Scientist: The target is an anti-sigma factor antagonist from Marinifilaceae: MLNFRMEDQSVVASLEGTRRINSKISDLVKKEIIEFIEQSGKQIVLDLKGISFIDSQGFSALKAIAELACAQDRLFALANVSDDVLELVELVGLKDAFVIGKN

The starting binder is a nanobody: QLQLVESGGGLVQPGGSLRLSCAASGFNINVYAMAWVRQPHGKGLEYIATIISIIDYIWYSDSVKGRFTISRDNAKNTLYLQMNSLKPEDTAMYYCARLRQTLFGLVIDYKGQGTQVTVSS

In silico complex, binder last:
């Protein structure tokens, strides 16, 4: 489940109850974060603590969020990225598309 | 009006230290990716340190890692570069930069006029 925490300069979105971002939840993550981008002037952080895997649909959702954030001059950052997930980001060639903070 | 104003450069002997400051106005530095970049005379820009405060991320180039420290003071809206163990090859114009996120990485959005650092015996 996607949870939001408002901070002074950013909104932090986090996932509960999953270790994976796959087709089951990727559309929800994309939709909810995009709605915050459109309604808020704040920077967006997706906290990936506890996430060990992202599939192609998950990366497609994250890339779409990054595209909208870029178009609106916003930062979209991934926080607490595990070594496993970073390896996947590099494998699919998307390392430059995201602002990434490691665990 | 967006402004980045670097200061603190000068002439220093090898092994010495300098602290650079970058005063920002027109925006809040803690919500943007910020960097120090340098340009040796007649050469291209080299990214040497990046700070992204909203995810507690700091990066250094191999040429300065262990010797330079990037930091910020949010109350003063000021970015710093502490430079220790300076070498002649650190001689360059040093710029403070605000970065913008693209799908192909971070690019310079705004850059100051720079402050000269000269390391010579």
């Amino acid at each position: 489940m996607l949870n939001f925490r408002m901070e002074d300069q950013s909104v932090v979105a986090s996932l509960e109850g999953t270790r994976r971002i796959n087709s089951k939840i990727s559309d929800l993550v994309k939709k909810e974060i995009i709605e915050f981008i459109e309604q808020s002037g704040k920077q967006i952080v997706l906290d990936l603590k506890g996430i060990s895997f992202i599939d192609s649909q998950g990366f497609s959702a994250l890339k779409a969020i990054a595209e909208l954030a870029c178009a609106q001059d916003r930062l979209f950052a991934l926080a607490n990225v595990s070594d496993d997930v970073l390896e996947l980001v590099e494998l699919v060639g998307l390392k430059d598309a995201f602002v990434i903070g490691k665990n | 009006q967006l402004q980045l104003v670097e200061s603190g450069g000068g002439l220093v002997q090898p092994g010495g230290s300098l602290r650079l400051s970058c005063a920002a106005s027109g925006f809040n530095i803690n919500v943007y990716a910020m960097a120090w970049v340098r340009q040796p005379h007649g050469k291209g820009l080299e990214y040497i340190a990046t700070i992204i405060s909203i995810i507690d991320y700091i990066w250094y180039s191999d040429s300065v890692k262990g010797r330079f420290t990037i930091s910020r003071d949010n109350a003063k809206n000021t970015l710093y570069l502490q430079m220790n163990s300076l070498k002649p090859e650190d001689t360059a114009m040093y710029y403070c930069a605000r970065l913008r996120q693209t799908l192909f990485g971070l690019v310079i959005d705004y850059k100051g006029q720079g402050t000269q650092v000269t390391v010579s015996s």

Where do they meet?

Colleague: The site spans target strands carrying Gln43, Val45, Phe76, Ala77 and Val99, helices carrying Ala66, Glu67, Cys70, Asp96 and Ala97, and loops carrying Gln9, Asp73 and Leu75. Numbering is sequential along each chain, with no antibody scheme. Every structure and binding effect we discuss is computed, not measured.

Scientist: The binder's Ile52 rests against target Val99. What does I52L do?

Colleague: It is predicted to bind far worse, with no reliable pose. Leucine is the same size but branches differently, so shape probably matters here.

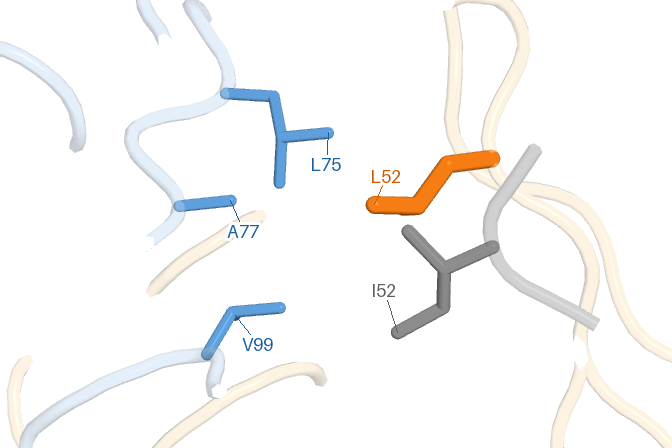
I52L near target Leu75, Ala77 and Val99, with the old side chain gray, the new one orange and target residues blue. Each close-up shows one of several predicted models, with close polar atoms joined by dashes; the text goes by what most predictions agree on, which may be fewer bonds.

Scientist: And V31A/I54P? Val31 touches target Gln9 and Gln43, with a backbone hydrogen bond to the latter, while Ile54 covers target Val45 and Leu75.

Colleague: The pair is computed to be highly unfavorable and has no clear placement. Proline may distort the loop, but this trial cannot separate the swaps.

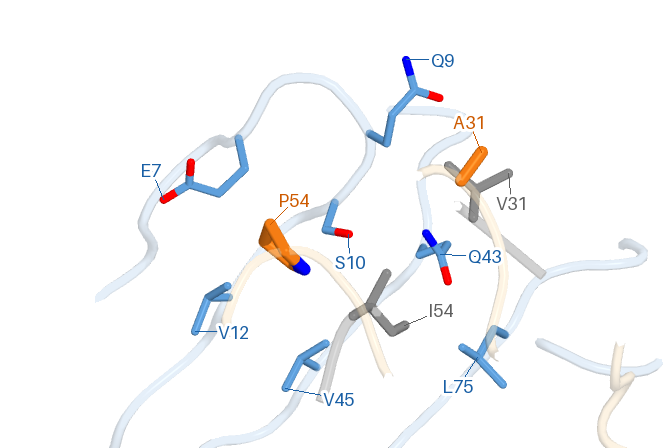
V31A/I54P with target Gln9, Gln43, Val45 and Leu75.

Scientist: What about T102G/F104G? Thr102 only grazes target Cys70, Asp96 and Ala97, and Phe104 grazes Asp96.

Colleague: That is predicted to be severely damaging, leaving no trustworthy complex. Two extra glycines might make the loop too flexible.

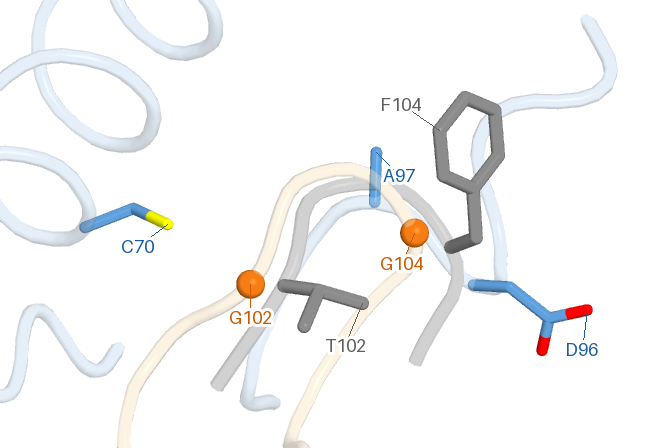
T102G/F104G with target Cys70, Asp96 and Ala97.

Scientist: Binder Leu103 lies against target Ala66 and Glu67, and binder Gly105 shares a backbone hydrogen bond with target Asp96. How does L103V/G105L fare?

Colleague: By the score it is far inferior, and its pose is uncertain. Valine may fall short of the helix, or leucine may crowd the backbone pairing.

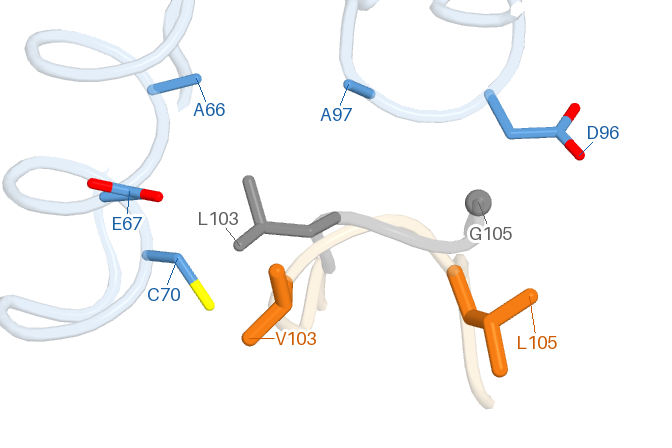
L103V/G105L laid onto the earlier design's pose, beside target Ala66, Glu67 and Asp96.

Scientist: What of T102V alone, at that light contact with target Cys70, Asp96 and Ala97?

Colleague: It is predicted to bind much worse, and no dependable pose emerges. Valine has nearly threonine's shape, so the hydroxyl may support the loop, though the contacts don't show how.

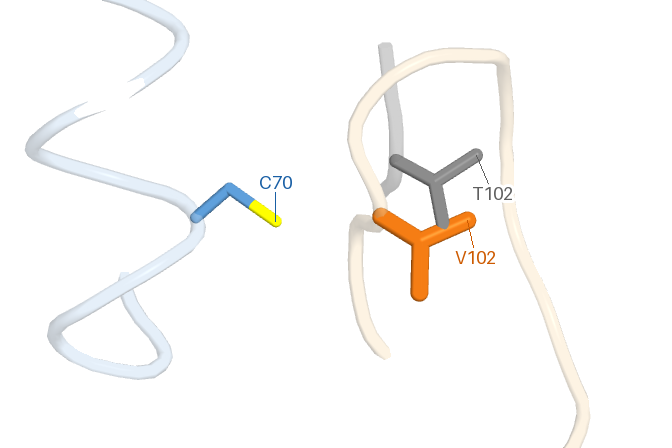
T102V beside target Cys70.

Scientist: Next is Y32R/L103I/F104Y. Tyr32 skims target Gln43, Leu103 meets target Ala66 and Glu67, and Phe104 skims target Asp96.

Colleague: This is predicted to bind better and becomes the parent sequence. Arg32 forms a salt bridge with target Asp73, and binder Arg100 now leans on that aspartate. Ile103 touches target Glu67 and makes a backbone hydrogen bond with target Ala97, while Tyr104 stays peripheral. Charge pairing plausibly helps, but three swaps arrive together.

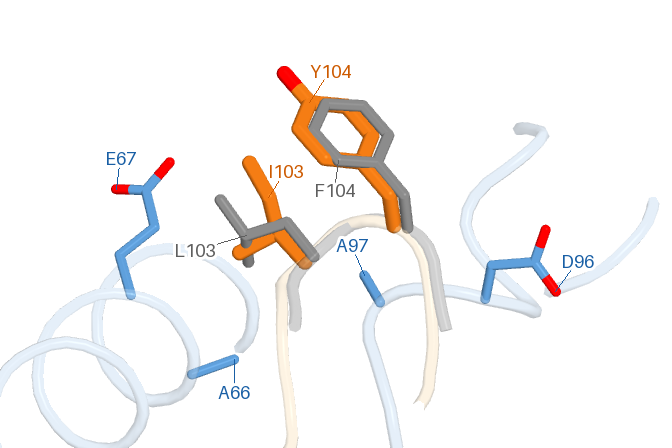
L103I/F104Y with target Ala66, Glu67, Asp96 and Ala97.

Scientist: Binder Asn30 hardly reaches target Gln9. Does N30L matter?

Colleague: It is predicted to be tolerated, without gain, so the parent sequence stays. Leu30 settles against Gln9, apparently to little effect.

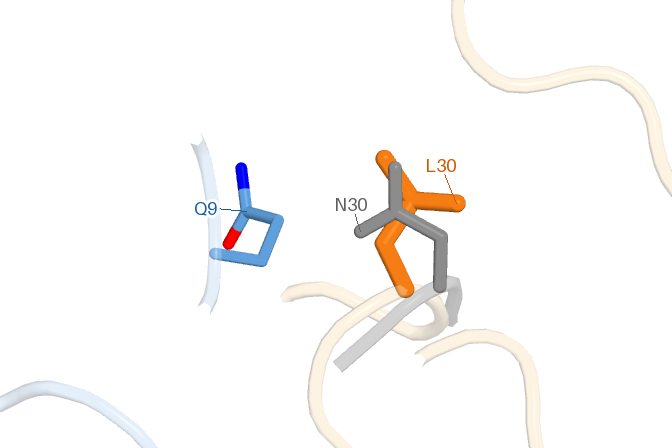
N30L beside target Gln9.

Scientist: Consider R100N/I103M/Y104H. On the target, Arg100 salt-bridges Asp73 and hydrogen-bonds to the Cys70 backbone, Ile103 engages Glu67 and Ala97, and Tyr104 brushes Asp96.

Colleague: The set is computed to be strongly unfavorable. Asn100 keeps only a hydrogen bond to Asp73, and binder Arg32 loses its salt bridge too. Met103 touches target Ala66, Glu67 and Ala97 without the backbone bond, and His104 remains marginal. These losses probably outweigh any relief from binder Asp109 no longer sitting near the like-charged Asp73.

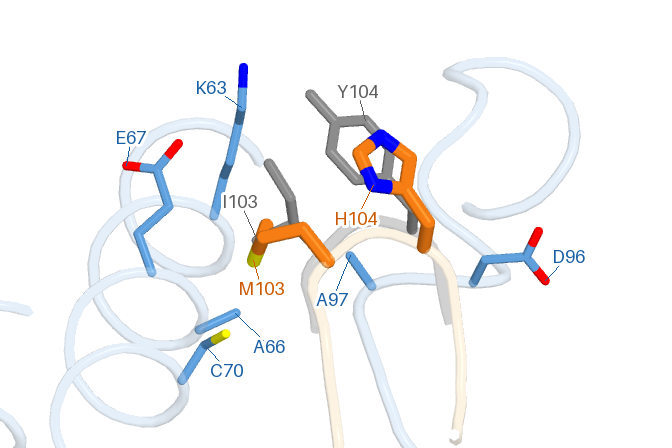
I103M/Y104H with target Ala66, Glu67, Asp96 and Ala97.

Scientist: How about I55V? Ile55 sits on target Val45, Ala77 and Val99.

Colleague: It is predicted to bind about equally and isn't kept. Val55 touches target Val45 and Gly101, while binder Ile54 gains target Gln43, perhaps offsetting the lost packing.

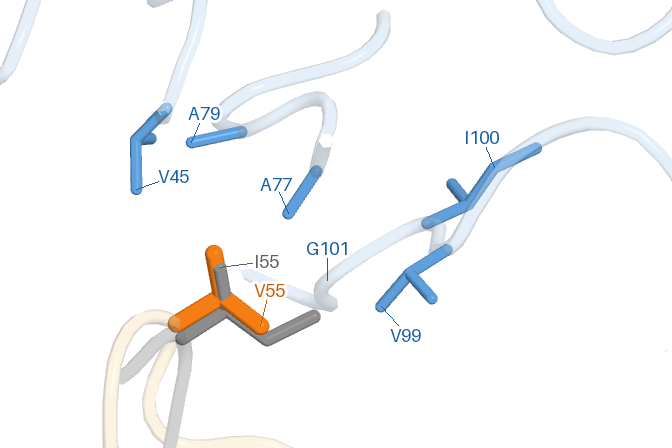
I55V with target Val45, Ala77, Val99 and Gly101.

Scientist: And Y57W/R98Y? Tyr57 has only glancing contact with target Ile100, as does Arg98 with target Asp73.

Colleague: That variant is inferior by the score. Both new side chains remain at the fringe, while binder Arg32 gains a hydrogen bond to the Asp73 backbone and binder Ile54 reaches target Gln43. The contacts don't explain the decline.

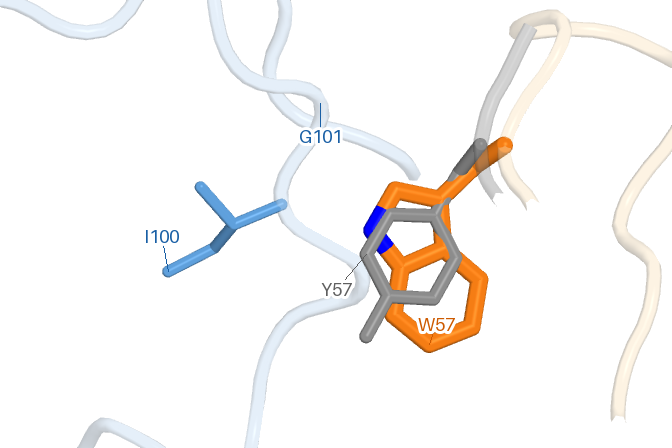
Y57W near target Ile100 and Gly101.

Scientist: What happens with N28T/R32Y? Asn28 brushes target Gln9, and Arg32 pairs with target Asp73.

Colleague: It is predicted to be very damaging, with no convincing pose. Losing the positive charge is the likely cause, though Thr28 could contribute.

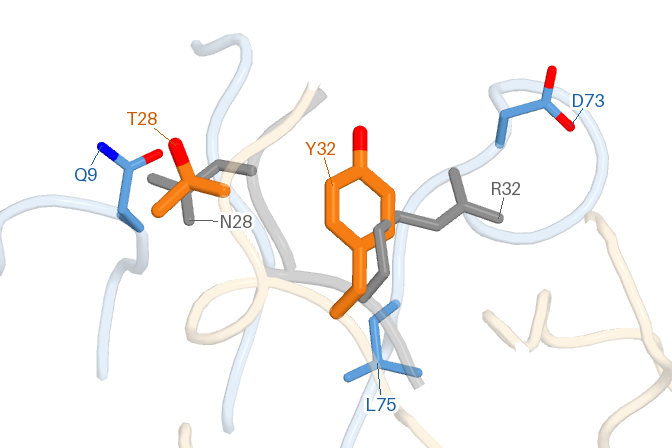
N28T/R32Y with target Gln9, Asp73 and Leu75.

Scientist: Take R100Y/I103T/G105H. Arg100 holds target Cys70 and Asp73, Ile103 holds target Glu67 and Ala97, and Gly105 bonds to target Asp96.

Colleague: Together they are computed to be highly unfavorable, and the binder cannot be placed reliably. Each swap could disturb a salt bridge or backbone bond, so none can be singled out.

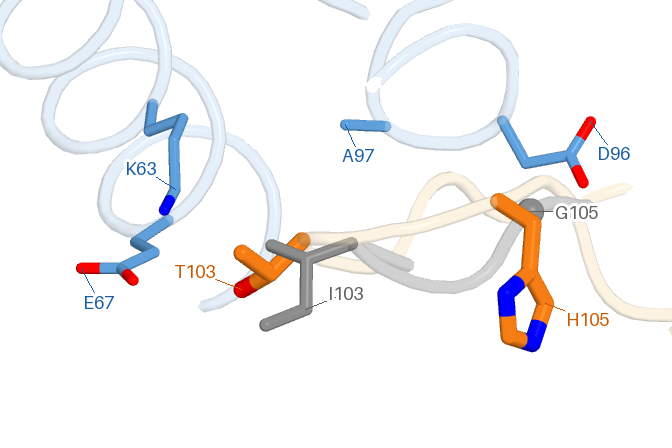
I103T/G105H with target Glu67, Asp96 and Ala97.

Scientist: Binder Tyr104 scarcely meets target Asp96. What does Y104L do?

Colleague: By the score it is about level, so tyrosine stays. Leu104 is just as peripheral, and binder Ile103 adds packing against target Ala66 and Ala97 without evident benefit.

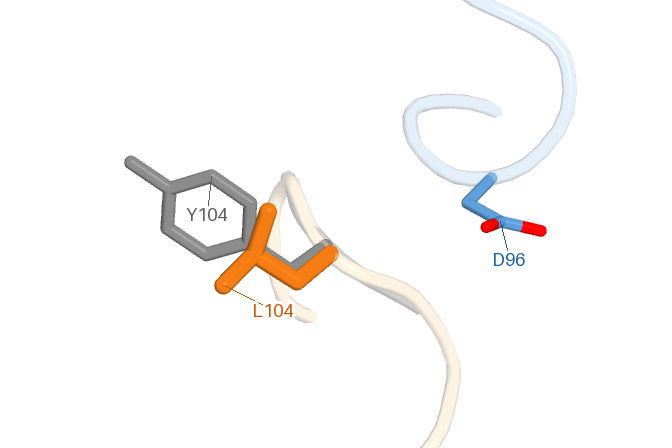
Y104L beside target Asp96.

Scientist: And I103L, where isoleucine touches target Glu67 and bonds to the target's Ala97 backbone?

Colleague: This swap is predicted to be advantageous and enters the parent sequence. Leu103, the starting residue, keeps the backbone bond and contacts target Ala66, Glu67 and Cys70. Branching farther from the backbone may fit this helix better.

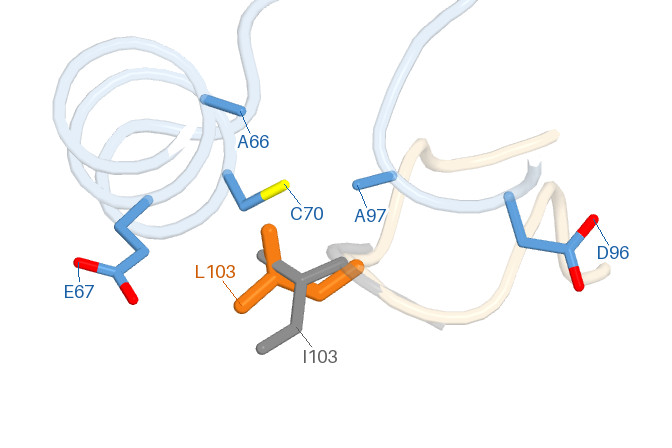
I103L with target Ala66, Glu67, Cys70 and Ala97.

Scientist: What about I54V/T102G/L103F? Ile54 covers target Gln43, Val45 and Leu75, Thr102 grazes target Cys70, Asp96 and Ala97, and Leu103 has the contacts you just described.

Colleague: It is predicted to bind far worse and lacks a credible pose. Reduced packing, a looser loop or a bulky ring could each contribute. The result fits the earlier losses on replacing Thr102.

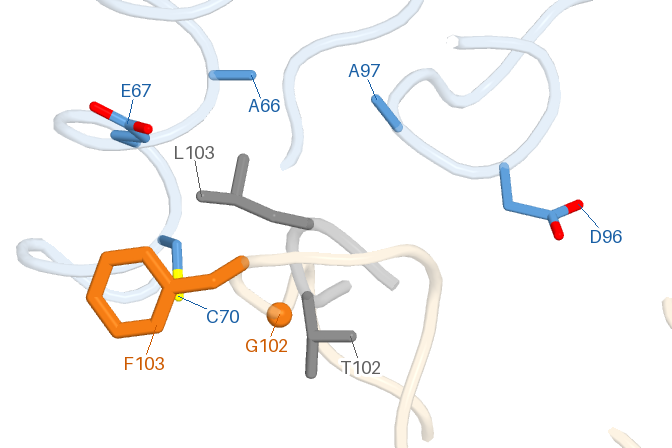
T102G/L103F with target Ala66, Glu67, Cys70 and Ala97.

Scientist: Does Y104F change anything at the faint contact with target Asp96?

Colleague: It is computed to be neutral and isn't adopted. Phe104 also hardly touches Asp96, so the hydroxyl seems dispensable. This variant differs from the start only by Y32R, which points to Arg32 as the main gain over it.

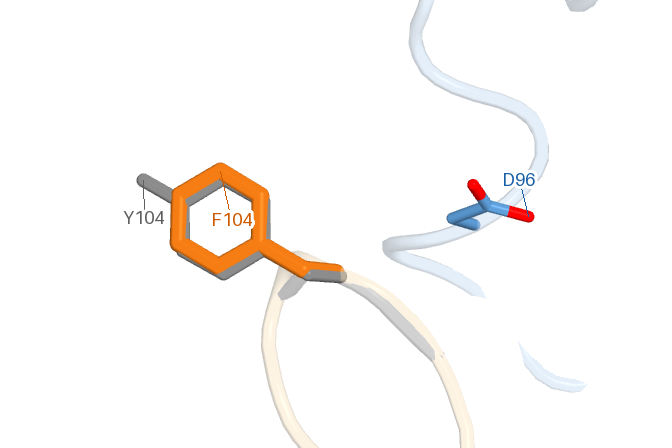
Y104F beside target Asp96.

Scientist: How does I52W/I54Y/Y104H fare? Ile52 meets target Val99, Ile54 covers target Gln43, Val45 and Leu75, and Tyr104 skims target Asp96.

Colleague: It is far inferior by the score, with no well-defined complex. Two large rings probably overcrowd the target's strand surface, though neither is tested alone.

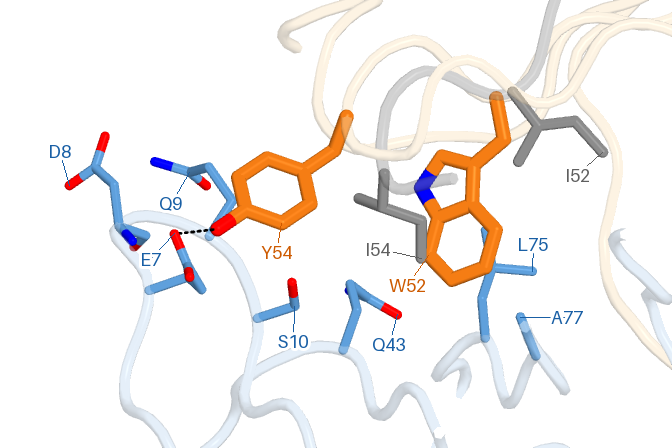
I52W/I54Y with target Gln9, Gln43, Leu75 and Ala77.

Scientist: And V31A/I52V? Val31 now rests on target Gln9, and Ile52 on target Val99.

Colleague: The pair is computed to be favorable and is carried forward. Both smaller residues keep those contacts. Binder Asn28 gains target Gln9 and binder Ile54 gains target Ser10, while binder Leu103 loses target Cys70. Trimming may let the loops settle closer, but neither swap earns sole credit. Ala31's acceptance here suggests that proline was the trouble in V31A/I54P.

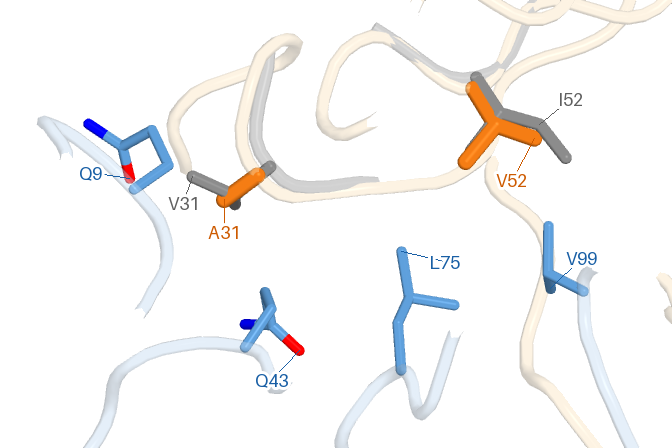
V31A/I52V with target Gln9, Gln43, Leu75 and Val99.

Scientist: Binder Ala33 just brushes target Leu75. What does A33S do?

Colleague: It is predicted to be severely damaging and is dropped. Ser33 makes the same faint contact, so the interface offers no explanation. A hydroxyl may be costly in nonpolar surroundings.

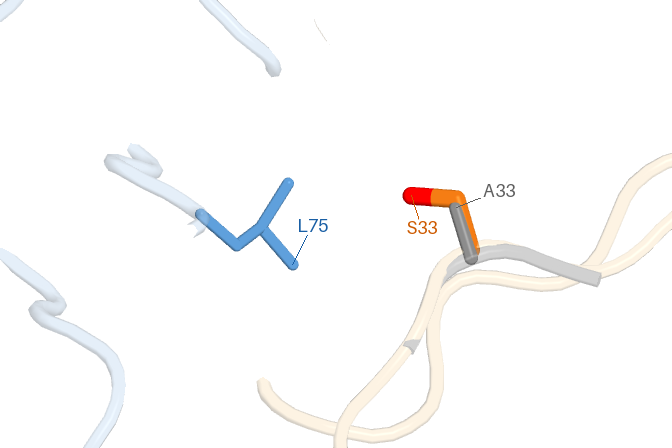
A33S beside target Leu75.

Scientist: Which design ranks highest overall?

Colleague: The one carrying V31A/Y32R/I52V/F104Y, which has a confidently modelled interface and is predicted to bind far better than the start: QLQLVESGGGLVQPGGSLRLSCAASGFNINARAMAWVRQPHGKGLEYIATIVSIIDYIWYSDSVKGRFTISRDNAKNTLYLQMNSLKPEDTAMYYCARLRQTLYGLVIDYKGQGTQVTVSS

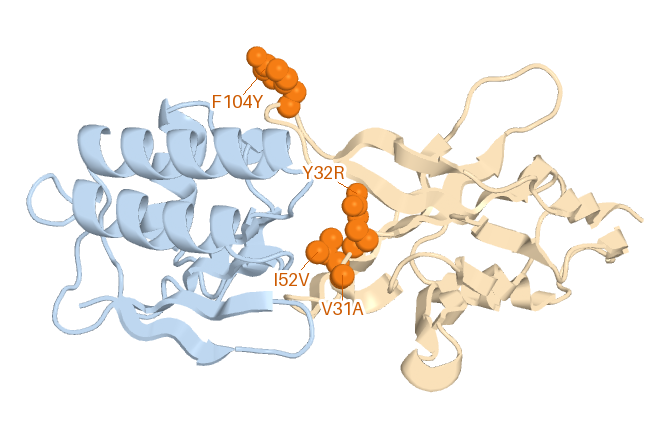
The whole final complex, with the target pale blue, the binder pale orange and side chains that differ from the start as orange spheres.

Scientist: So what does this target want from a binder?

Colleague: The predictions favor positive charge beside target Asp73, supplied by binder Arg32 and Arg100. They also favor compact aliphatic side chains, binder Val52, Ile54 and Ile55, over the hydrophobic patch of target Val45, Leu75, Ala77 and Val99, with a small binder Ala31 near target Gln9.

In the binder's long loop, leucine is preferred at 103, against target Ala66 and Glu67. Hydrogen bonds to the target's backbone appear to anchor that loop: binder Gln101, never varied here, reaches target Phe76 and Ala97, while binder Leu103 and Gly105 pair with target Ala97 and Asp96, respectively.

There is some latitude at binder positions 30, 55 and 104. The predictions argue against leucine at 52 and against replacing Ala33 or Thr102, however slight their contacts look. Less certainly, because the swaps come in groups, they disfavor large rings at 52 and 54, proline at 54, extra glycines in the long loop and bulk at 105.